# Mutating a nanobody against a DUF2630 family protein

The target, a DUF2630 family protein from Actinomycetes: MAEKDIDAPDWVDQDLLTKDEAAERLDEEIVLVRERLARLEAGSAGPDPESAIAMVRRRLVAMEELRTSLREELETAAP

The starting binder, a 125-residue nanobody: EVQLVESGGGLVEAGGSLRLSCVASGLTSSIKGMAWFRQVPGQEREFVSHINWGGGSTYYADSVKGRFTISRDNAKNAMYLQMNELKPDDTAVYYCAATESGVITYDNADLYAFWGQGTQVTVSS

A model of the two together, with the target as the first chain:
Amino acid sequence: MAEKDIDAPDWVDQDLLTKDEAAERLDEEIVLVRERLARLEAGSAGPDPESAIAMVRRRLVAMEELRTSLREELETAAP
Amino acid sequence: EVQLVESGGGLVEAGGSLRLSCVASGLTSSIKGMAWFRQVPGQEREFVSHINWGGGSTYYADSVKGRFTISRDNAKNAMYLQMNELKPDDTAVYYCAATESGVITYDNADLYAFWGQGTQVTVSS
Repeated sequence: MAEKDIDAPDWVDQDLLTKDEAAERLDEEIVLVRERLARLEAGSAGPDPESAIAMVRRRLVAMEELRTSLREELETAAP
Repeated sequence: EVQLVESGGGLVEAGGSLRLSCVASGLTSSIKGMAWFRQVPGQEREFVSHINWGGGSTYYADSVKGRFTISRDNAKNAMYLQMNELKPDDTAVYYCAATESGVITYDNADLYAFWGQGTQVTVSS
């Protein structure tokens, strides 16, 4: 039986991945963004580091929310 | 790091048309998608349209479907927004945005890492 699309997704996949592959890709991207945030917080360089940190934090939160949404969709699609 | 520069804004009568351009420079190979957002002072940025950089799939806010068309030119690292049948409600500063992320919700501004400075569009009645 084909996987059901429970909601019209607001997310996009640039590489035409399955939901499982998209969740894995997002996990990898989150690690990279967390590392960027840690570097900014530890030894901020450049102009206006507080704005850069705030923007990266908001992006990380949004990525983690999307990961949660994708994982929930995968759970509801399992037989 | 990516730099985005918008152009093409201006004053137009209701029912008219404008074409916005956004040119990307710098590490443009990292771009996975681009979008237009718009903002009226005192309000949140509103999603307008998104285009995938690889496959070219397009997405639109309901308020602009059928009137606006997003497109891209890979050779110029440029994205365009053709705006037809303009209404006074379309008056806003239009921002170009880009994401490095392969997986996003296209209407969430927080998922776009790079932003232009904006171009004003004013639609008079």

Residues are numbered sequentially along each chain, not by an antibody scheme. The site combined a target loop around Q14 with helices bearing A22, R25, E29, R58, R59, A62 and M63. The nanobody met it mainly through CDR3, its third binding loop.

All structures and outcomes were computed rather than measured, with each change judged from a modelled interface. Every step mutated the working design, meaning the best binder up to that point.

## Step 1: G to L at position 102, D to T at position 107

With these two CDR3 mutations, the nanobody was predicted to bind about as well as before. G102 had made backbone hydrogen bonds to target Q14 and E29. Leucine kept the E29 bond but traded the other for packing against Q14 and R25. T107 hydrogen-bonded to target D10, where aspartate had made no lasting contact. Gains and losses may have cancelled, and the starting sequence stayed.

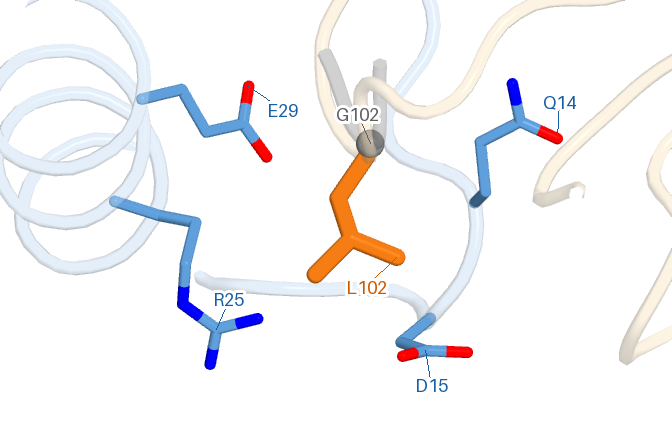
G to L at position 102 near target Q14, R25 and E29, with the old side chain gray, the new one orange and target residues blue. Dashes in these pictures mark polar contacts in a single prediction; the text follows the consensus of the predictions, so the two can differ.

## Step 2: G to L at position 33, D to T at position 110

Leucine in CDR1 and threonine in CDR3 left predicted binding essentially unchanged. Position 33 went from grazing target Q14 to grazing V12. T110 gave up aspartate's salt bridge with target R58 but rested against R58 and A62. Elsewhere, binder T99 gained a hydrogen bond to target R59, and binder I104 stopped packing against V12. Neither mutation was kept.

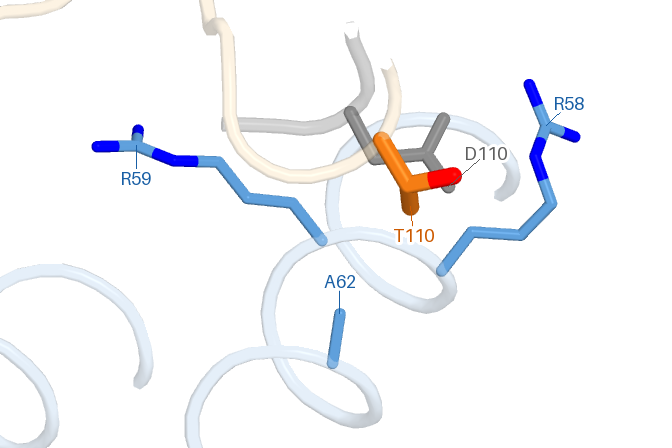
D to T at position 110, beside target R58, R59 and A62.

## Step 3: N to K at position 52, D to W at position 110

This pair was predicted to weaken binding sharply and was discarded. N52, in CDR2, had lain against target Q14, and D110 had paired with target R58. The variant had no reliable docked arrangement, so either the long, charged lysine or the bulky tryptophan could have been responsible.

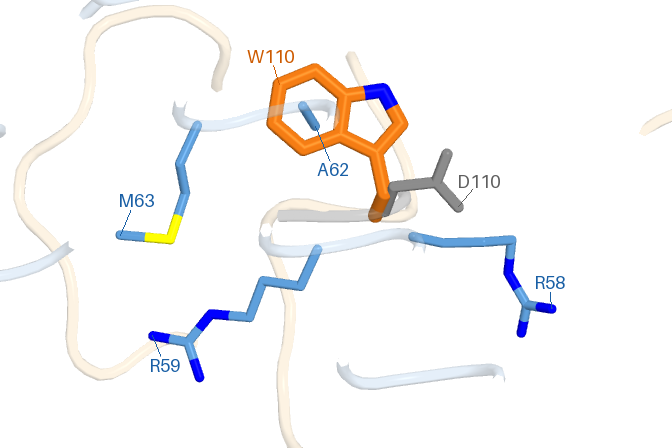
D to W at position 110, laid onto the earlier pose near target R58, R59 and A62.

## Step 4: V to T at position 103

The T103 variant was predicted to bind far worse. Valine had nestled against target W11, A22 and R25, whereas the mutant could not be placed with confidence. Threonine has nearly the same shape but replaces a methyl with a hydroxyl, which suggests that this spot needed a nonpolar group. Valine stayed.

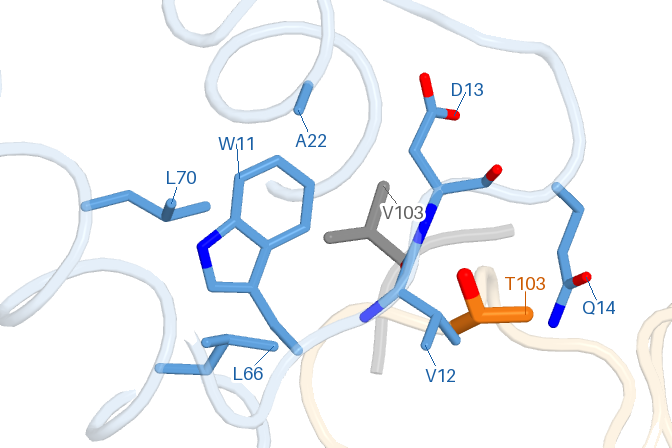
V to T at position 103, laid onto the earlier pose near target W11, A22 and L66.

## Step 5: E to N at position 100, D to Y at position 110

Replacing both CDR3 acids made little difference to predicted binding. The salt bridge from E100 to target R59 became a hydrogen bond from N100. Y110 lay against target R58 without aspartate's charge pairing. Neither salt bridge appeared essential, but the working design stayed as it was.

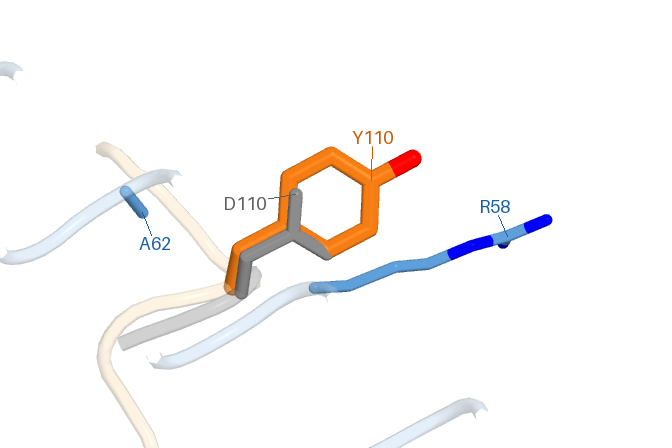
D to Y at position 110, beside target R58 and A62.

## Step 6: G to Q at position 33, S to R at position 101

Predicted binding fell steeply with Q33 and R101, and both were dropped. G33 had only brushed target Q14, while S101 had hydrogen-bonded to target R59. No dependable complex emerged. A second arginine beside R59 could bring crowding and repulsion, although the glutamine may also have contributed.

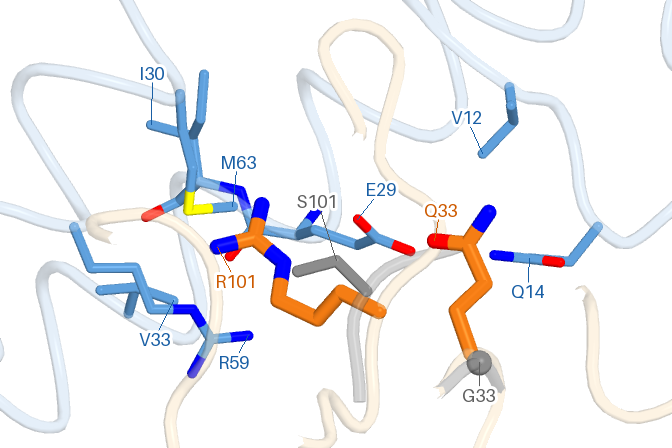
S to R at position 101 and G to Q at position 33, laid onto the earlier pose near target Q14, E29 and R59.

## Step 7: I to M at position 104, T to K at position 105

The nanobody carrying M104 and K105 was predicted to bind much like the working design. I104 had met target V12 through packing and a backbone hydrogen bond, while methionine only skimmed W11 and L66. Position 105 moved from target D10 and W11 to L66. This part of CDR3 seemed able to change partners, but neither mutation was retained.

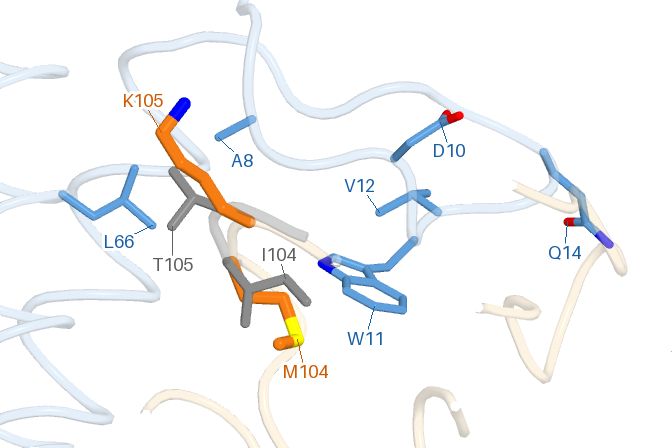
I to M at position 104 and T to K at position 105, near target W11, V12 and L66.

## Step 8: G to L at position 33, L to I at position 111

Together, L33 and I111 were predicted to bind much worse, and were rejected. Binder L111 had packed against target A62 and M63, and G33 had grazed Q14. The variant's placement was uncertain. Since L33 was tolerated in step 2, suspicion fell on isoleucine, which branches closer to the backbone and might fit the helix poorly. It was not tested alone.

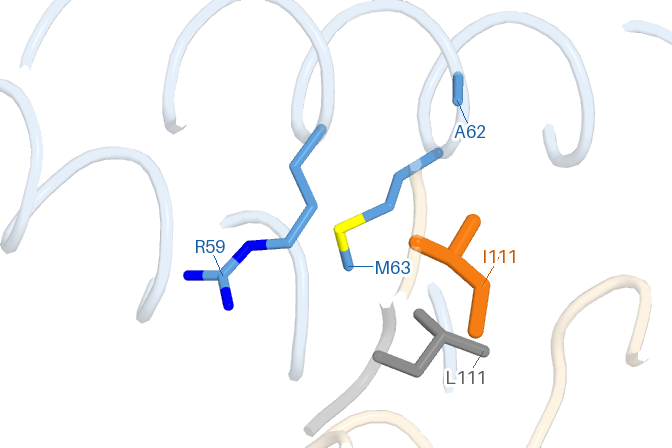
L to I at position 111, near target R59, A62 and M63.

## Step 9: S to R at position 101, Y to R at position 106

Two new arginines in CDR3 were predicted to weaken binding severely, and neither was kept. S101 had bonded to target R59. Y106 had covered target D10 and V12, with a backbone hydrogen bond to D10. No convincing pose remained. R101 was shared with step 6, making it a suspect, though losing the aromatic ring could also have mattered.

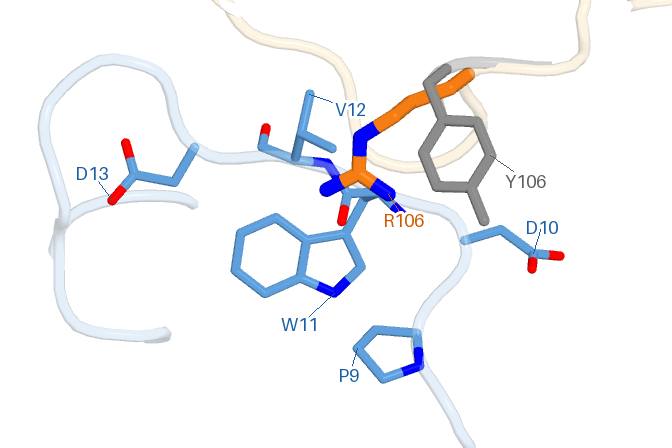
Y to R at position 106, laid onto the earlier pose near target D10, W11 and V12.

## Step 10: E to D at position 100

Shortening this CDR3 acid was predicted to strengthen binding, and D100 entered the working design. Both glutamate and aspartate formed a salt bridge with target R59, so the contacts alone did not explain the gain. With one less methylene, aspartate may have held the pairing with less flexibility or at a better distance.

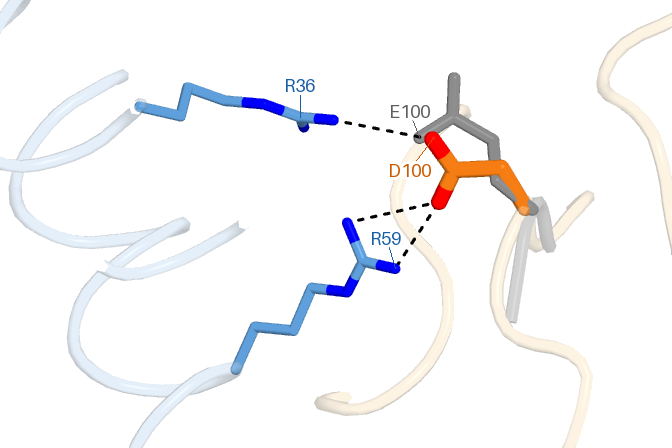
E to D at position 100, with target R36 and R59.

## Step 11: G to R at position 33, G to L at position 102

With both glycines replaced, the nanobody was predicted to bind better. R33 leaned on target Q14, where glycine had by then no stable contact. L102 kept the backbone hydrogen bond to target E29 and added packing against Q14 and R25.

The pose shifted: binder T99 gained a hydrogen bond to target R59, V103 gained a backbone bond to E29, and I104 stopped packing on V12. The larger side chains plausibly filled space around Q14. Neither could take sole credit, especially as L102 had appeared in step 1 without benefit. Both were carried forward with D100.

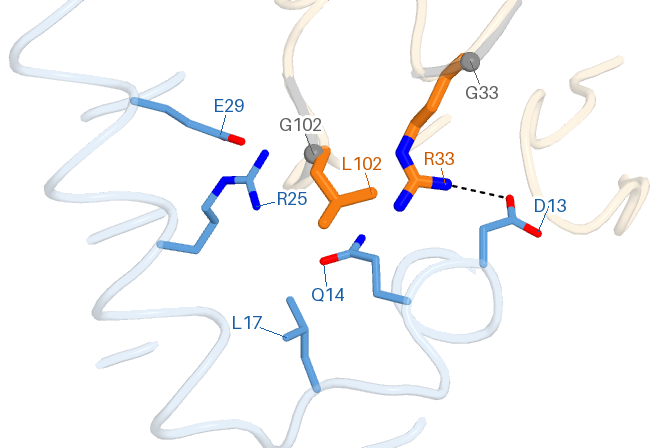
G to L at position 102 and G to R at position 33, near target Q14, R25 and E29.

## Step 12: S to E at position 101, D to G at position 110

This combination was predicted to bind far worse and was set aside. S101 had bonded to target R59, and D110 by now simply rested against R58. The variant found no trustworthy pose. Glutamate might have suited R59 in charge yet been too long, while glycine removed a side chain and could have loosened the loop.

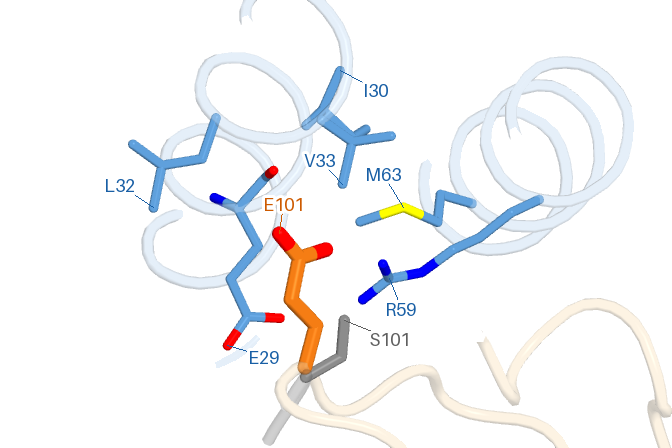
S to E at position 101, laid onto the earlier pose near target E29, R59 and M63.

## Step 13: N to R at position 52

Arginine in CDR2 had no appreciable effect on predicted binding and was not adopted. N52 had packed against target D13. R52 kept that contact, reached L16 and formed salt bridges with D13 and D15. Exposed charge pairs often gain little because water competes for them, which may explain the result.

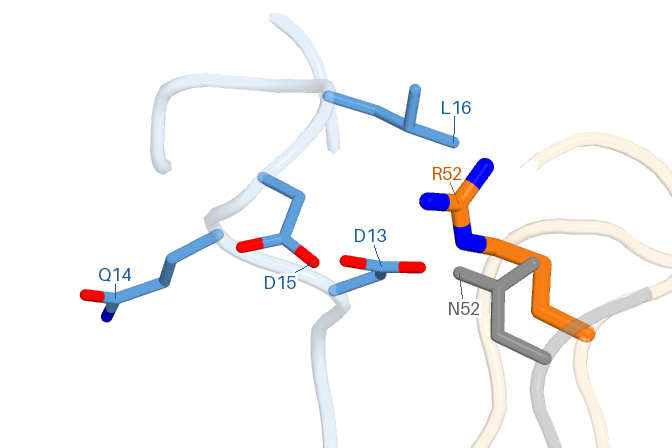
N to R at position 52, beside target D13, D15 and L16.

## Step 14: Y to M at position 59, T to Y at position 105

M59 and Y105 together were predicted to weaken binding, so both were dropped. Binder position 59, in CDR2, had no persistent target contact before or after. T105 had grazed target L66, whereas tyrosine packed against it and hydrogen-bonded to S69. However, the pose moved and binder V103 lost its backbone bond to target E29. The new contacts may have cost a more useful one.

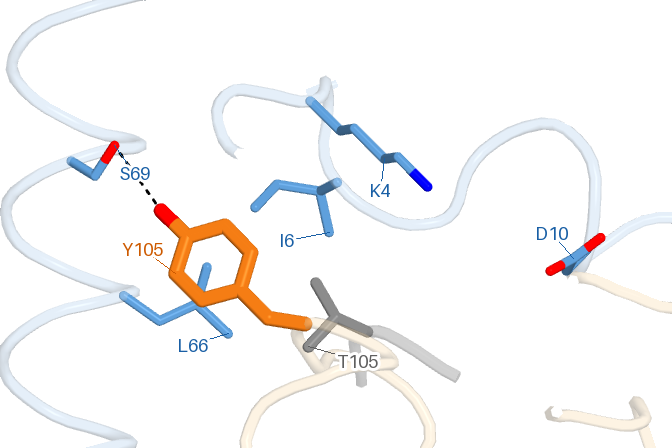
T to Y at position 105, near target L66 and S69.

## Step 15: S to A at position 101

The A101 variant was predicted to bind about equally well. It lost serine's hydrogen bond to target R59 and only lightly touched E29 and R59. The pose shifted, bringing binder T105 against target W11. Serine was retained, but its hydroxyl seemed dispensable. Small size may have mattered more, given the results with arginine and glutamate.

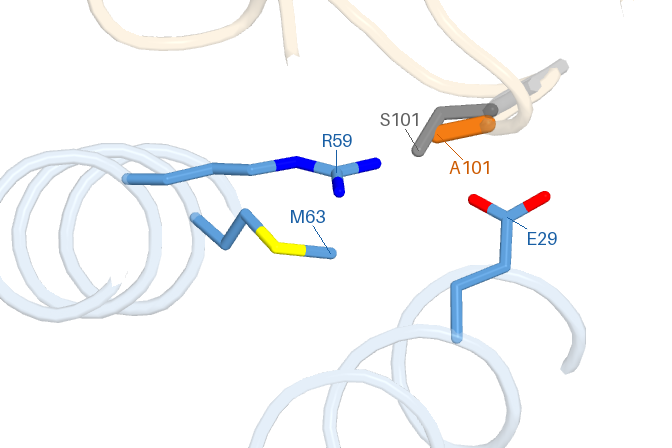
S to A at position 101, near target E29, R59 and M63.

## Step 16: T to Y at position 99

Tyrosine at this CDR3 position was predicted to weaken binding greatly. T99 had hydrogen-bonded to target R59, and the mutant had no well-defined pose. The large ring may have crowded R59 or distorted the base of the loop. Threonine stayed.

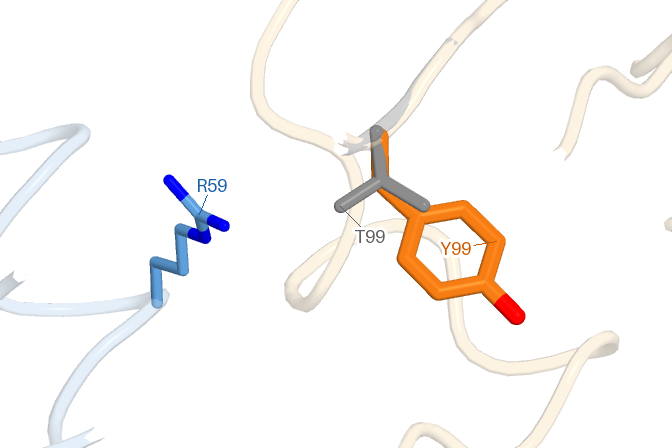
T to Y at position 99, laid onto the earlier pose beside target R59.

## Step 17: V to N at position 103, T to Y at position 105

A much weaker interaction was predicted for N103 with Y105, and the pair was rejected. V103 had sat against target A22, R25 and L26, with its backbone bonded to E29, while T105 had brushed L66. The variant could not be docked reliably. A polar residue at 103 echoed step 4, although Y105 had also featured in a weaker design.

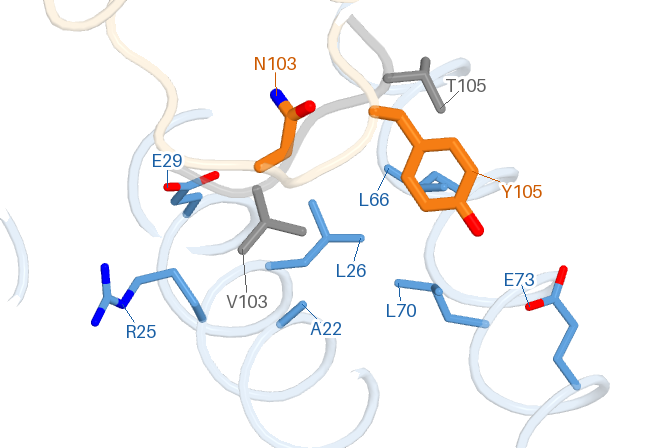
V to N at position 103 and T to Y at position 105, near target A22, L26, E29 and L66.

## Step 18: S to I at position 57, S to Y at position 101

Replacing these serines was predicted to make binding far worse, and both stayed. S57, in CDR2, had hydrogen-bonded to target D13, and S101 to target R59. No credible pose was found. Tyrosine fitted the pattern of large residues faring poorly at 101, but isoleucine also removed a hydroxyl that served D13.

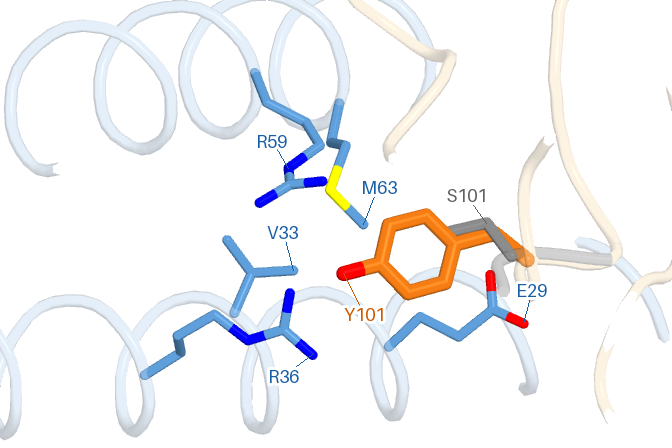
S to Y at position 101, near target E29, V33 and R59.

## The resulting design

The best design came from step 11 and carried R33, D100 and L102: EVQLVESGGGLVEAGGSLRLSCVASGLTSSIKRMAWFRQVPGQEREFVSHINWGGGSTYYADSVKGRFTISRDNAKNAMYLQMNELKPDDTAVYYCAATDSLVITYDNADLYAFWGQGTQVTVSS

It was predicted to bind far better than the starting nanobody, with moderate confidence in the modelled interface.

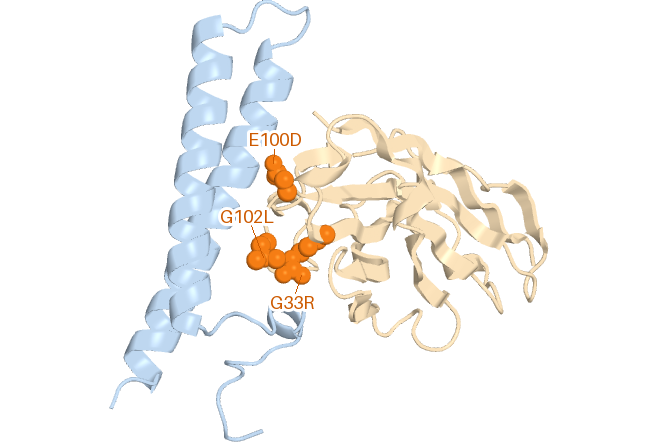
The whole final complex, with the target pale blue, the binder pale orange and side chains that differ from the start as orange spheres.

## What this target wants from a binder

The predictions favor small, mostly polar residues around target R59: threonine at binder position 99, aspartate at 100, and serine or alanine at 101. They favor nonpolar valine at 103 against target A22, R25 and L26, with backbone hydrogen bonds from 102 and 103 to E29. R33 and L102 are favored as a pair around target Q14. L111 against target A62 and M63, and S57 against D13, appear worth preserving, though neither was changed alone.

Binder positions 52, 104 and 110 tolerated some substitutions without predicted gain. The changes to avoid are polar side chains at 103, a bulky ring at 99 and probably anything large at 101, where the evidence came from paired mutations.